The target is a type II toxin-antitoxin system HicB family antitoxin from unclassified Boseongicola, possibly a single domain of it.

Target sequence: MPDSFGYPAEITLDEDGRHVVTIPDFGWGATDGATLAEALAEARDLLRELIAGAMREARSLPDPSAPSGQQVLVVPPVQIALKAAFYEAFAGQACRGAASLASSASLRAKCGPC

Starting antibody Fv, numbered sequentially along each chain: VH: DVQLQESGPSLVKPSQTLSLTCSVTGDLIRISLWSWIRKFPGNRLEYMGYVGHKGRSSYNPSLKSRISITRDTSKNQYYLDLNSVTTEDTATYYCANYYAYYWGQGTLVTVSA VL: DIVLTQSPATLSVTPGNSVSLSCRASQSVNNSLHWYQQKSHESPRLLIKAASTLESGIPSRFSGSGSGTDFTLSINSVETEDFGMYFCQQSLSTLKTFGGGTKLEIK

Computed backbone of the complex, before any changes:
Amino acid sequence: MPDSFGYPAEITLDEDGRHVVTIPDFGWGATDGATLAEALAEARDLLRELIAGAMREARSLPDPSAPSGQQVLVVPPVQIALKAAFYEAFAGQACRGAASLASSASLRAKCGPC
Amino acid sequence: DVQLQESGPSLVKPSQTLSLTCSVTGDLIRISLWSWIRKFPGNRLEYMGYVGHKGRSSYNPSLKSRISITRDTSKNQYYLDLNSVTTEDTATYYCANYYAYYWGQGTLVTVSA
Amino acid sequence: DIVLTQSPATLSVTPGNSVSLSCRASQSVNNSLHWYQQKSHESPRLLIKAASTLESGIPSRFSGSGSGTDFTLSINSVETEDFGMYFCQQSLSTLKTFGGGTKLEIK
């Protein structure tokens, strides 16, 4: 499966030794874990929820940044990545086709007035 | 649109517990980490701590002995309890997301006899 | 704690002129330095994230530069709506810290 929709994540230890994970390209959203392995698993689920939330609200997904420094690439589960690829293809076409926006209430709701 | 709104008393007596609520709308609190920040008279800002995934919290060491930050995902709210307050705790209290990119309106809490 | 020192404490400017505000960190924060504006009776408003990235909806007369320990917020052609407090904040550590602020006021 392609690795499309992977996003760089930052991992920082807090004072209690927990691993805090953030995904800066989304602008918010964060999770943590007691171990690095747990934190990365939670980050994968966090990314799934961020992508699903953006699609529910008919928002564009942010363009992934290239990983820099100590960042780790987090890739969402394959099912949500496939849904996101389909979502991006339809949202892009609906927004660019002014005549076709009026003919699709579902795409109009997801894209908003263009 | 994520929005945060503080609520709670504006006046608390010394030695009591200051308790505030942050109500979050526009997204679910269980998928992120959430902070409290306060601004003292004289414009000094202090990060107080956060509540995180599965309700685990981390605190500013200067407050650790008397602070509690908790959440209730069913109400989409999180809370600040600051015990044993003194007049030095008079400040405007803000809830904010972990990044501190989104802030509530702030609520002034005065600690006075 | 990572200490952020802002200078000057107060900056008086005639509208139309340009200004620069300084934030110096006690240790490197890489590019994890953010700038906020706070006007009277309002919440802090994010202007610049990650040293130089302008937040959506913020006028282009605002810009940020620097990395490591030395950071600058610049305002080209200050407008009357720009007067207020400006804070820097680091997020390299989970214990976030703020600068003491610079007050921008009319000359």

All structures and outcomes described here are computed rather than measured, and real binding may differ.

The first round makes heavy-chain Y101Q in CDR-H3, where the tyrosine rests against target G27. With this edit, the binder is predicted to hold the target just as tightly. The glutamine only grazes G27, which suggests that the ring's contact there contributes little. The starting design remains the baseline.

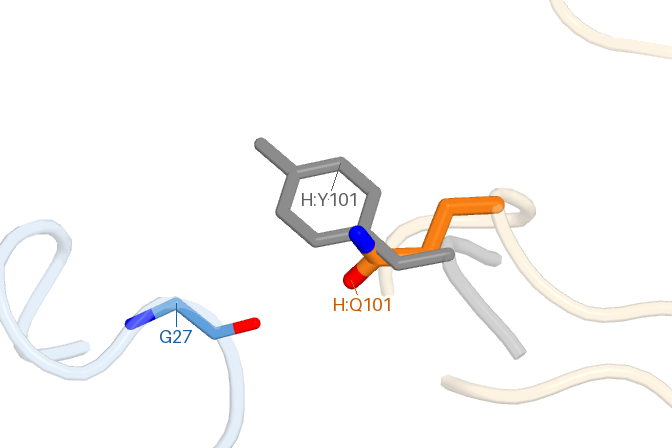
Heavy-chain Y101Q beside target G27, with the old side chain in gray, the new one in orange and the target in blue. Throughout, dashed lines are the polar contacts of just the one model drawn; the text counts only contacts that most of the models share.

Heavy-chain Y98I replaces a CDR-H3 tyrosine that lies across target V20, T22 and A30. The predicted verdict is an equivalent binder. Isoleucine makes no lasting target contact, but heavy-chain Y50 gains a hydrogen bond to target D32 and heavy-chain A100 reaches target W28. These gains may offset the losses, which include the hydrogen bond from heavy-chain H53 to target E42. The edit is not kept.

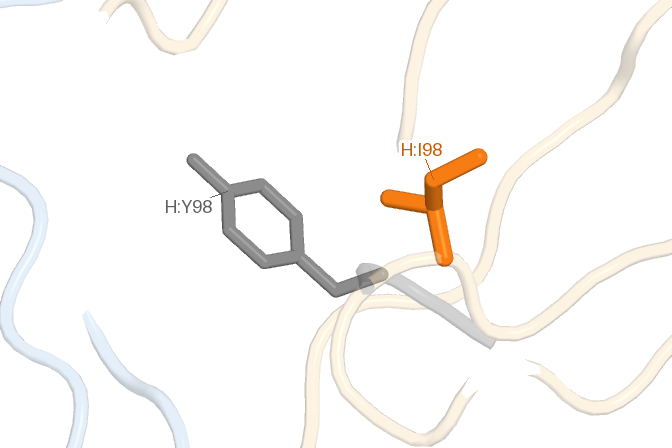
Heavy-chain Y98I, with the old binder superimposed on the new pose and no target residue near enough to draw.

Heavy-chain R56K alters a CDR-H2 arginine that forms a salt bridge with target E38 and lies against the like-charged target R18. For this variant, the modelled interface binds no differently. Lysine still touches R18 but loses both the salt bridge and the close approach of like charges, so an attraction and a repulsion may disappear together. The baseline stands.

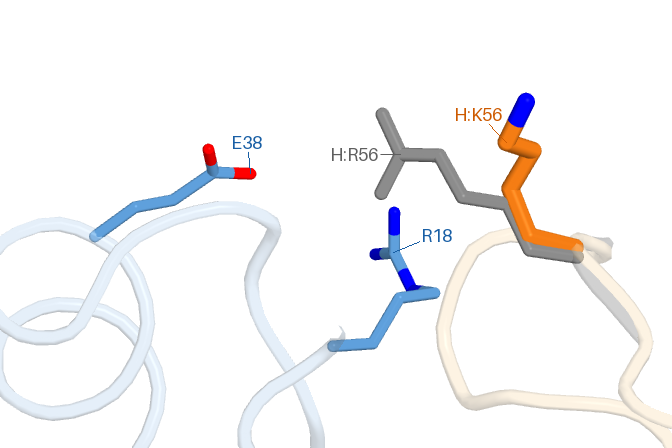
Heavy-chain R56K with target R18 and E38.

Heavy-chain D27Y changes a CDR-H1 aspartate in contact with target W28. As far as predicted binding goes, the edit is neutral. Tyrosine keeps that contact and hydrogen-bonds to the backbone of target G29, while heavy-chain Y101 leaves target G27. The added contacts evidently bring no net benefit, and the aspartate stays.

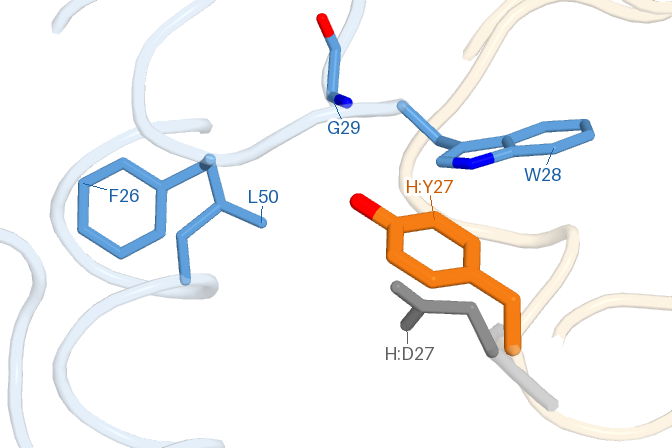
Heavy-chain D27Y with target F26, W28, G29 and L50, the old binder superimposed on the new pose.

The next round combines heavy-chain Y98R with light-chain L95Y. The tyrosine covers target V20, T22 and A30, and the CDR-L3 leucine just brushes target E15. With the pair, the complex is expected to hold together as before. The arginine only skims target D14 and E15, whereas the new tyrosine settles against E15. One edit may compensate for the other, although Y98I also suggests that the ring at heavy-chain 98 is dispensable. Neither is kept.

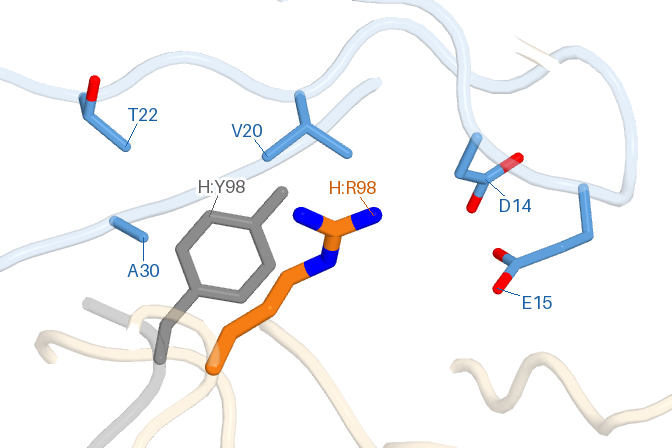
Heavy-chain Y98R with target D14, E15, V20, T22 and A30.

Heavy-chain W34L shrinks a CDR-H1 tryptophan that meets target W28. The main finding is that it leaves the predicted interaction unchanged. Leucine has no persistent target contact, and heavy-chain D27 leaves W28 and sits near the like-charged target E57. The contacts do not explain why these changes are tolerated. The baseline is unchanged.

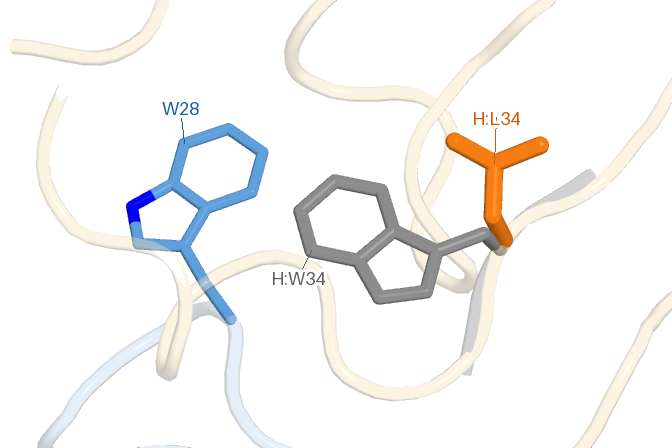
Heavy-chain W34L with target W28.

Heavy-chain L33F/Y102E changes a CDR-H1 leucine lying on target A30 and T31 and a CDR-H3 tyrosine lying on target W28. With these edits, the binder is predicted to bind more tightly. Phenylalanine extends the contact to target V20 and D32, while glutamate retains only a glancing contact with W28. Heavy-chain S32 gains a hydrogen bond to the target G29 backbone, and heavy-chain Y99 adds contacts with target I23 and G29. Broader coverage of the target's strands by a flat ring is a plausible cause, but neither edit is tested alone. Both enter the baseline.

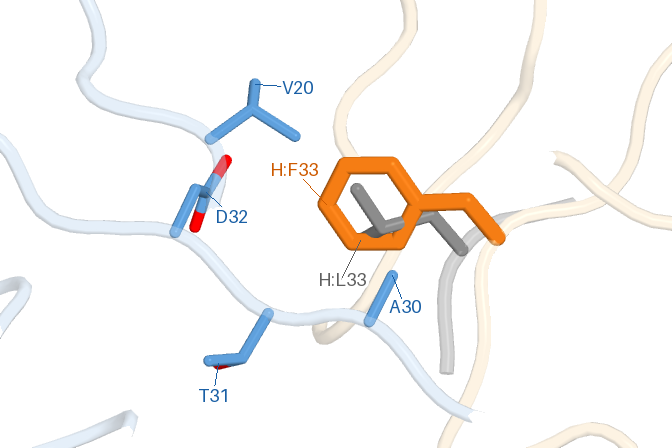
Heavy-chain L33F with target V20, A30, T31 and D32.

Light-chain S93A removes the hydroxyl from a CDR-L3 serine in faint contact with target T12. The computed verdict is an impaired binder. Alanine makes no stable target contact. The hydroxyl may support the loop or its polar surroundings, since so faint a contact hardly explains the loss. The serine is retained.

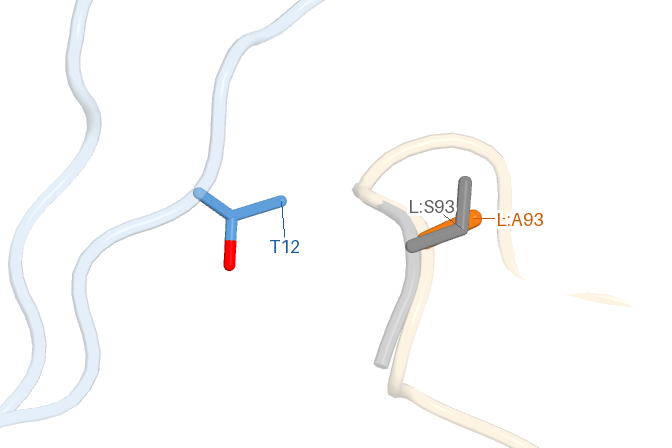
Light-chain S93A with target T12.

Heavy-chain S32D puts a charge on a CDR-H1 position that touches target W28 and G29 and hydrogen-bonds to the G29 backbone. For this variant, the interface is predicted to bind better. Aspartate preserves all of these interactions; elsewhere, heavy-chain Y98 gains contact with target A30 and heavy-chain D27 loses W28. A carboxylate may accept a backbone hydrogen bond more strongly than a hydroxyl does, though the contacts alone do not establish this. The edit joins the baseline.

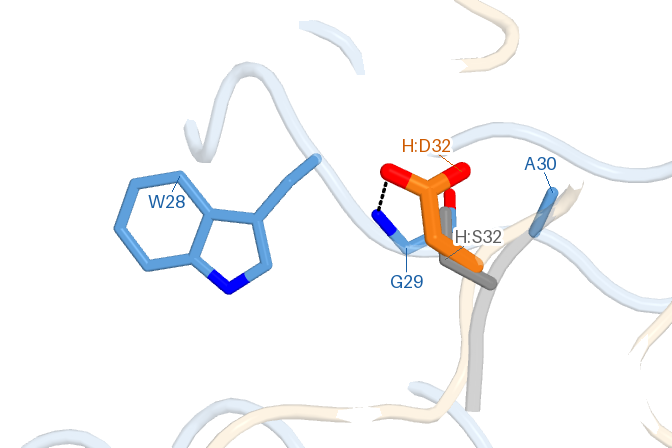
Heavy-chain S32D with target W28, G29 and A30.

Heavy-chain I29L/N97V alters a CDR-H1 isoleucine at the fringe of target W28 and a CDR-H3 asparagine that hydrogen-bonds to the target G27 backbone. In terms of predicted binding, the pair is detrimental. Neither new residue maintains a target contact. Heavy-chain D32 gains a backbone hydrogen bond with target A30 but loses W28, and heavy-chain R56 loses a salt bridge to target D14. Valine's side chain cannot hydrogen-bond, which may account for the decline, but the two edits are not separated. Both are dropped.

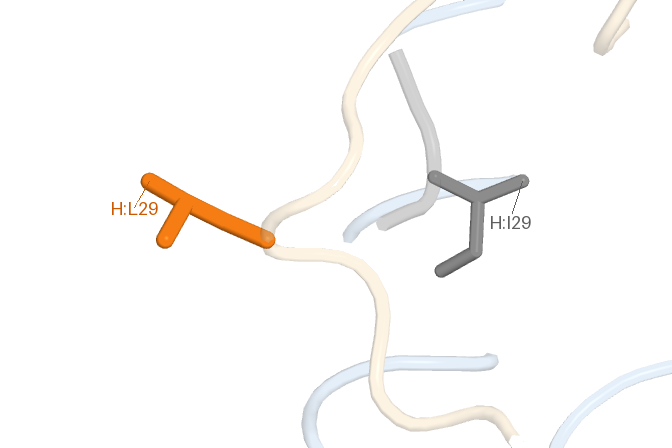
Heavy-chain I29L, with the old binder superimposed on the new pose and no target residue within drawing range.

Heavy-chain Y98F removes the hydroxyl from the ring over target V20, T22 and A30. With the edit, the modelled complex is about as stable as before. Phenylalanine touches the same residues, so the hydroxyl appears unnecessary, in keeping with the earlier tolerance at this position. The baseline keeps its tyrosine.

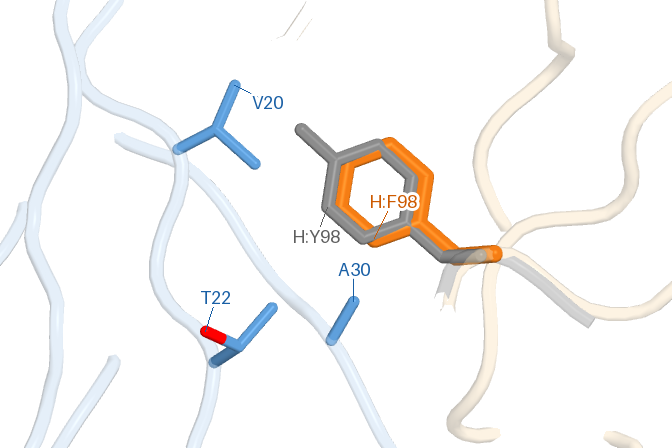
Heavy-chain Y98F with target V20, T22 and A30.

Heavy-chain I31Y enlarges a CDR-H1 residue that sits against L46, E49 and L50 of a target helix and shares a backbone hydrogen bond with target A30. The key result is a stronger predicted interaction. Tyrosine keeps the hydrogen bond and the L46 and E49 contacts, and exchanges L50 for target W28. Heavy-chain D27 also regains W28, although heavy-chain Y50 and R56 lose their polar links to target D14. Spanning the helix and the W28 loop with one side chain probably accounts for the gain. The edit is carried forward.

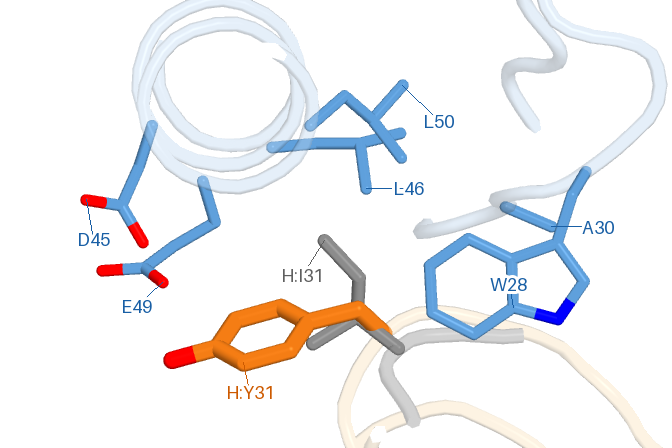
Heavy-chain I31Y with target W28, A30, D45, L46, E49 and L50.

Heavy-chain N97H replaces the CDR-H3 asparagine, which in this baseline only lightly touches target G27 and W28. With histidine, the binder is predicted to bind far less tightly. No reliable pose emerges, so the new contacts cannot be described. Together with the N97V-containing variant, this suggests that the site needs a compact polar amide, and the ring may crowd the loop. Asparagine stays.

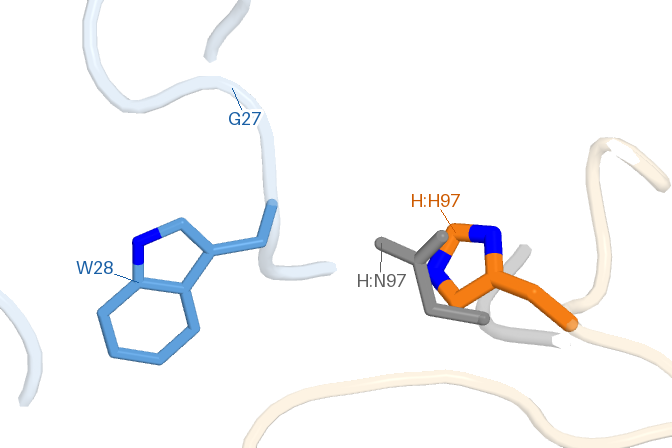
Heavy-chain N97H with target G27 and W28.

Heavy-chain Y31L replaces the recently introduced tyrosine, which contacts target W28, L46 and E49 and hydrogen-bonds through its backbone to target A30. The predicted verdict is an improved binder. Leucine preserves these interactions, and neighboring heavy-chain R30 recovers the salt bridge to target E49 seen in the starting design. Leucine seems to reach W28, as the isoleucine did not, while leaving more room near E49 than tyrosine. This variant becomes the baseline.

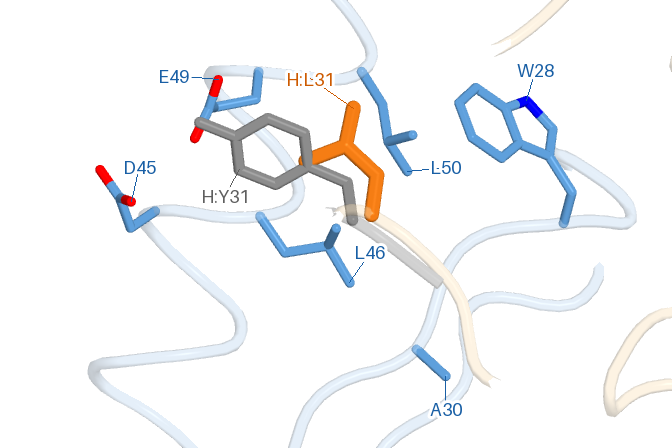
Heavy-chain Y31L with target W28, A30, D45, L46, E49 and L50.

Light-chain S93T adds a methyl group to the serine at the edge of target T12. For this variant, the computed interface binds about equally well. Threonine, like alanine, has no sustained target contact, so their different outcomes may reflect the retained hydroxyl, although the baselines also differ. The edit is not adopted.

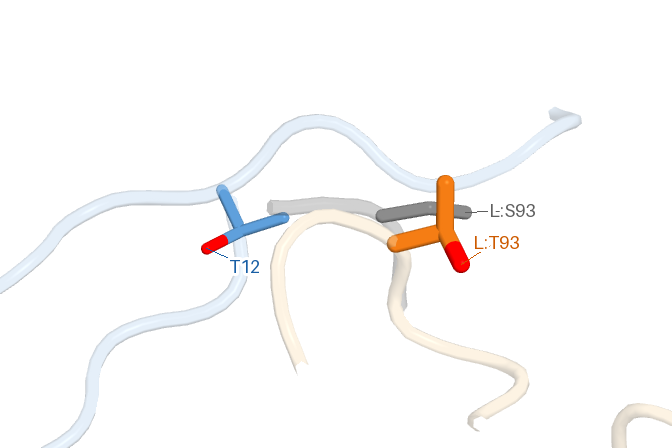
Light-chain S93T with target T12.

Light-chain S91R/L95Y enlarges a CDR-L3 serine with no regular target contact and the leucine that brushes target E15. As far as binding goes, the pair is expected to be detrimental. Neither new side chain engages the target consistently, and heavy-chain Y99 loses its contacts with target I23 and G27, including the hydrogen bond to the I23 backbone. The added bulk may displace the adjacent CDR-H3. L95Y was tolerated earlier, but with another partner and baseline, so the loss cannot be assigned to S91R alone. Both edits are discarded.

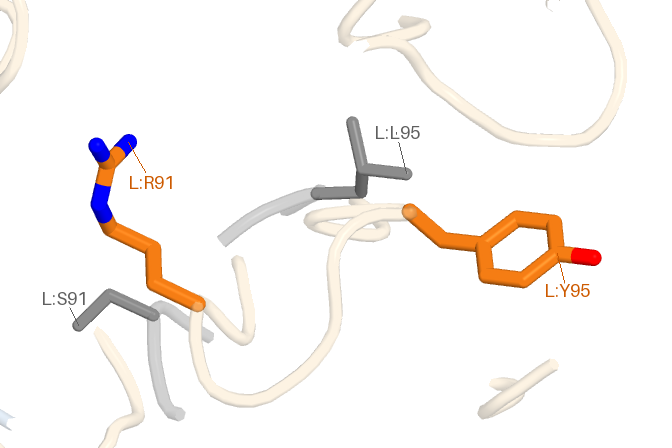
Light-chain S91R/L95Y, with the old binder superimposed on the new pose and no target residue close enough to show.

Heavy-chain L28I changes the branching of a CDR-H1 residue in marginal contact with target W28. Owing to this edit, the modelled complex weakens. Isoleucine touches W28 just as lightly, but heavy-chain L31 loses target L46, and heavy-chain R30 comes close to the like-charged target R56. Branching next to the backbone may reshape CDR-H1 and disturb its fit against the helix. The leucine is retained.

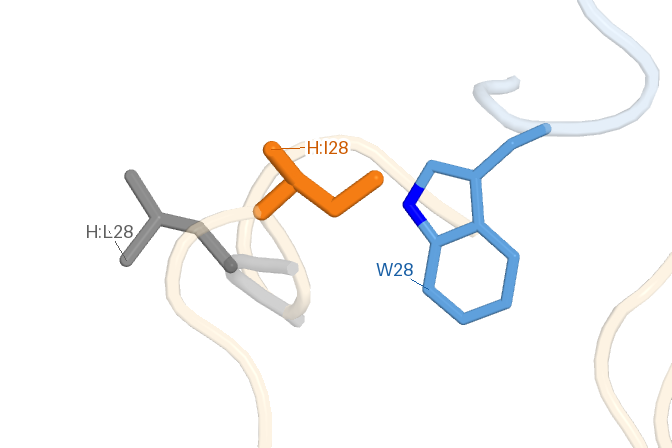
Heavy-chain L28I with target W28.

The best design carries heavy-chain I31L/S32D/L33F/Y102E and an unchanged light chain. It is predicted to bind far better than the starting design, and its interface is modelled with confidence.

Final sequence: VH: DVQLQESGPSLVKPSQTLSLTCSVTGDLIRLDFWSWIRKFPGNRLEYMGYVGHKGRSSYNPSLKSRISITRDTSKNQYYLDLNSVTTEDTATYYCANYYAYEWGQGTLVTVSA VL: DIVLTQSPATLSVTPGNSVSLSCRASQSVNNSLHWYQQKSHESPRLLIKAASTLESGIPSRFSGSGSGTDFTLSINSVETEDFGMYFCQQSLSTLKTFGGGTKLEIK

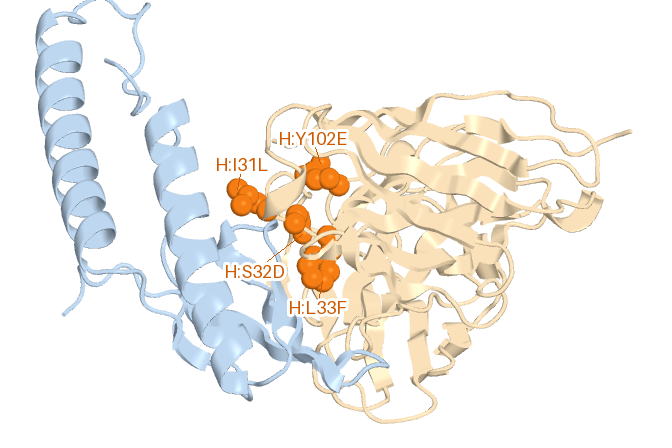
The final complex, with the target in pale blue, the binder in pale orange and the side chains that differ from the start as orange spheres.

The predictions favor a binder whose CDR-H1 follows the target from W28 to D32. Heavy-chain 31 is best as a leucine bridging target W28, L46 and E49, with its backbone bonded to target A30. Heavy-chain 32 favors an aspartate at the target G29 backbone. Phenylalanine at heavy-chain 33 covers target V20, A30, T31 and D32, though its benefit is seen only together with Y102E. Heavy-chain D27 and R30 supply complementary charges for target R59 and E49.

In CDR-H3, the predictions favor asparagine at heavy-chain 97, next to the target G27 backbone. Heavy-chain Y99, never edited, spans target T22, I23 and G27 to G29 and hydrogen-bonds to the backbone there. Light-chain T94, also untested, covers target T12, D14 and V20, and the adjacent light-chain 93 appears to prefer a small side chain with a hydroxyl.

Heavy-chain 27, 34, 56, 98 and 101 tolerate the substitutions tried, without predicted gain. The changes to avoid are histidine at heavy-chain 97, isoleucine at heavy-chain 28, alanine at light-chain 93, and the combinations heavy-chain I29L/N97V and light-chain S91R/L95Y. All involve residues with little or only backbone contact with the target, which suggests that loop shape matters here alongside direct packing.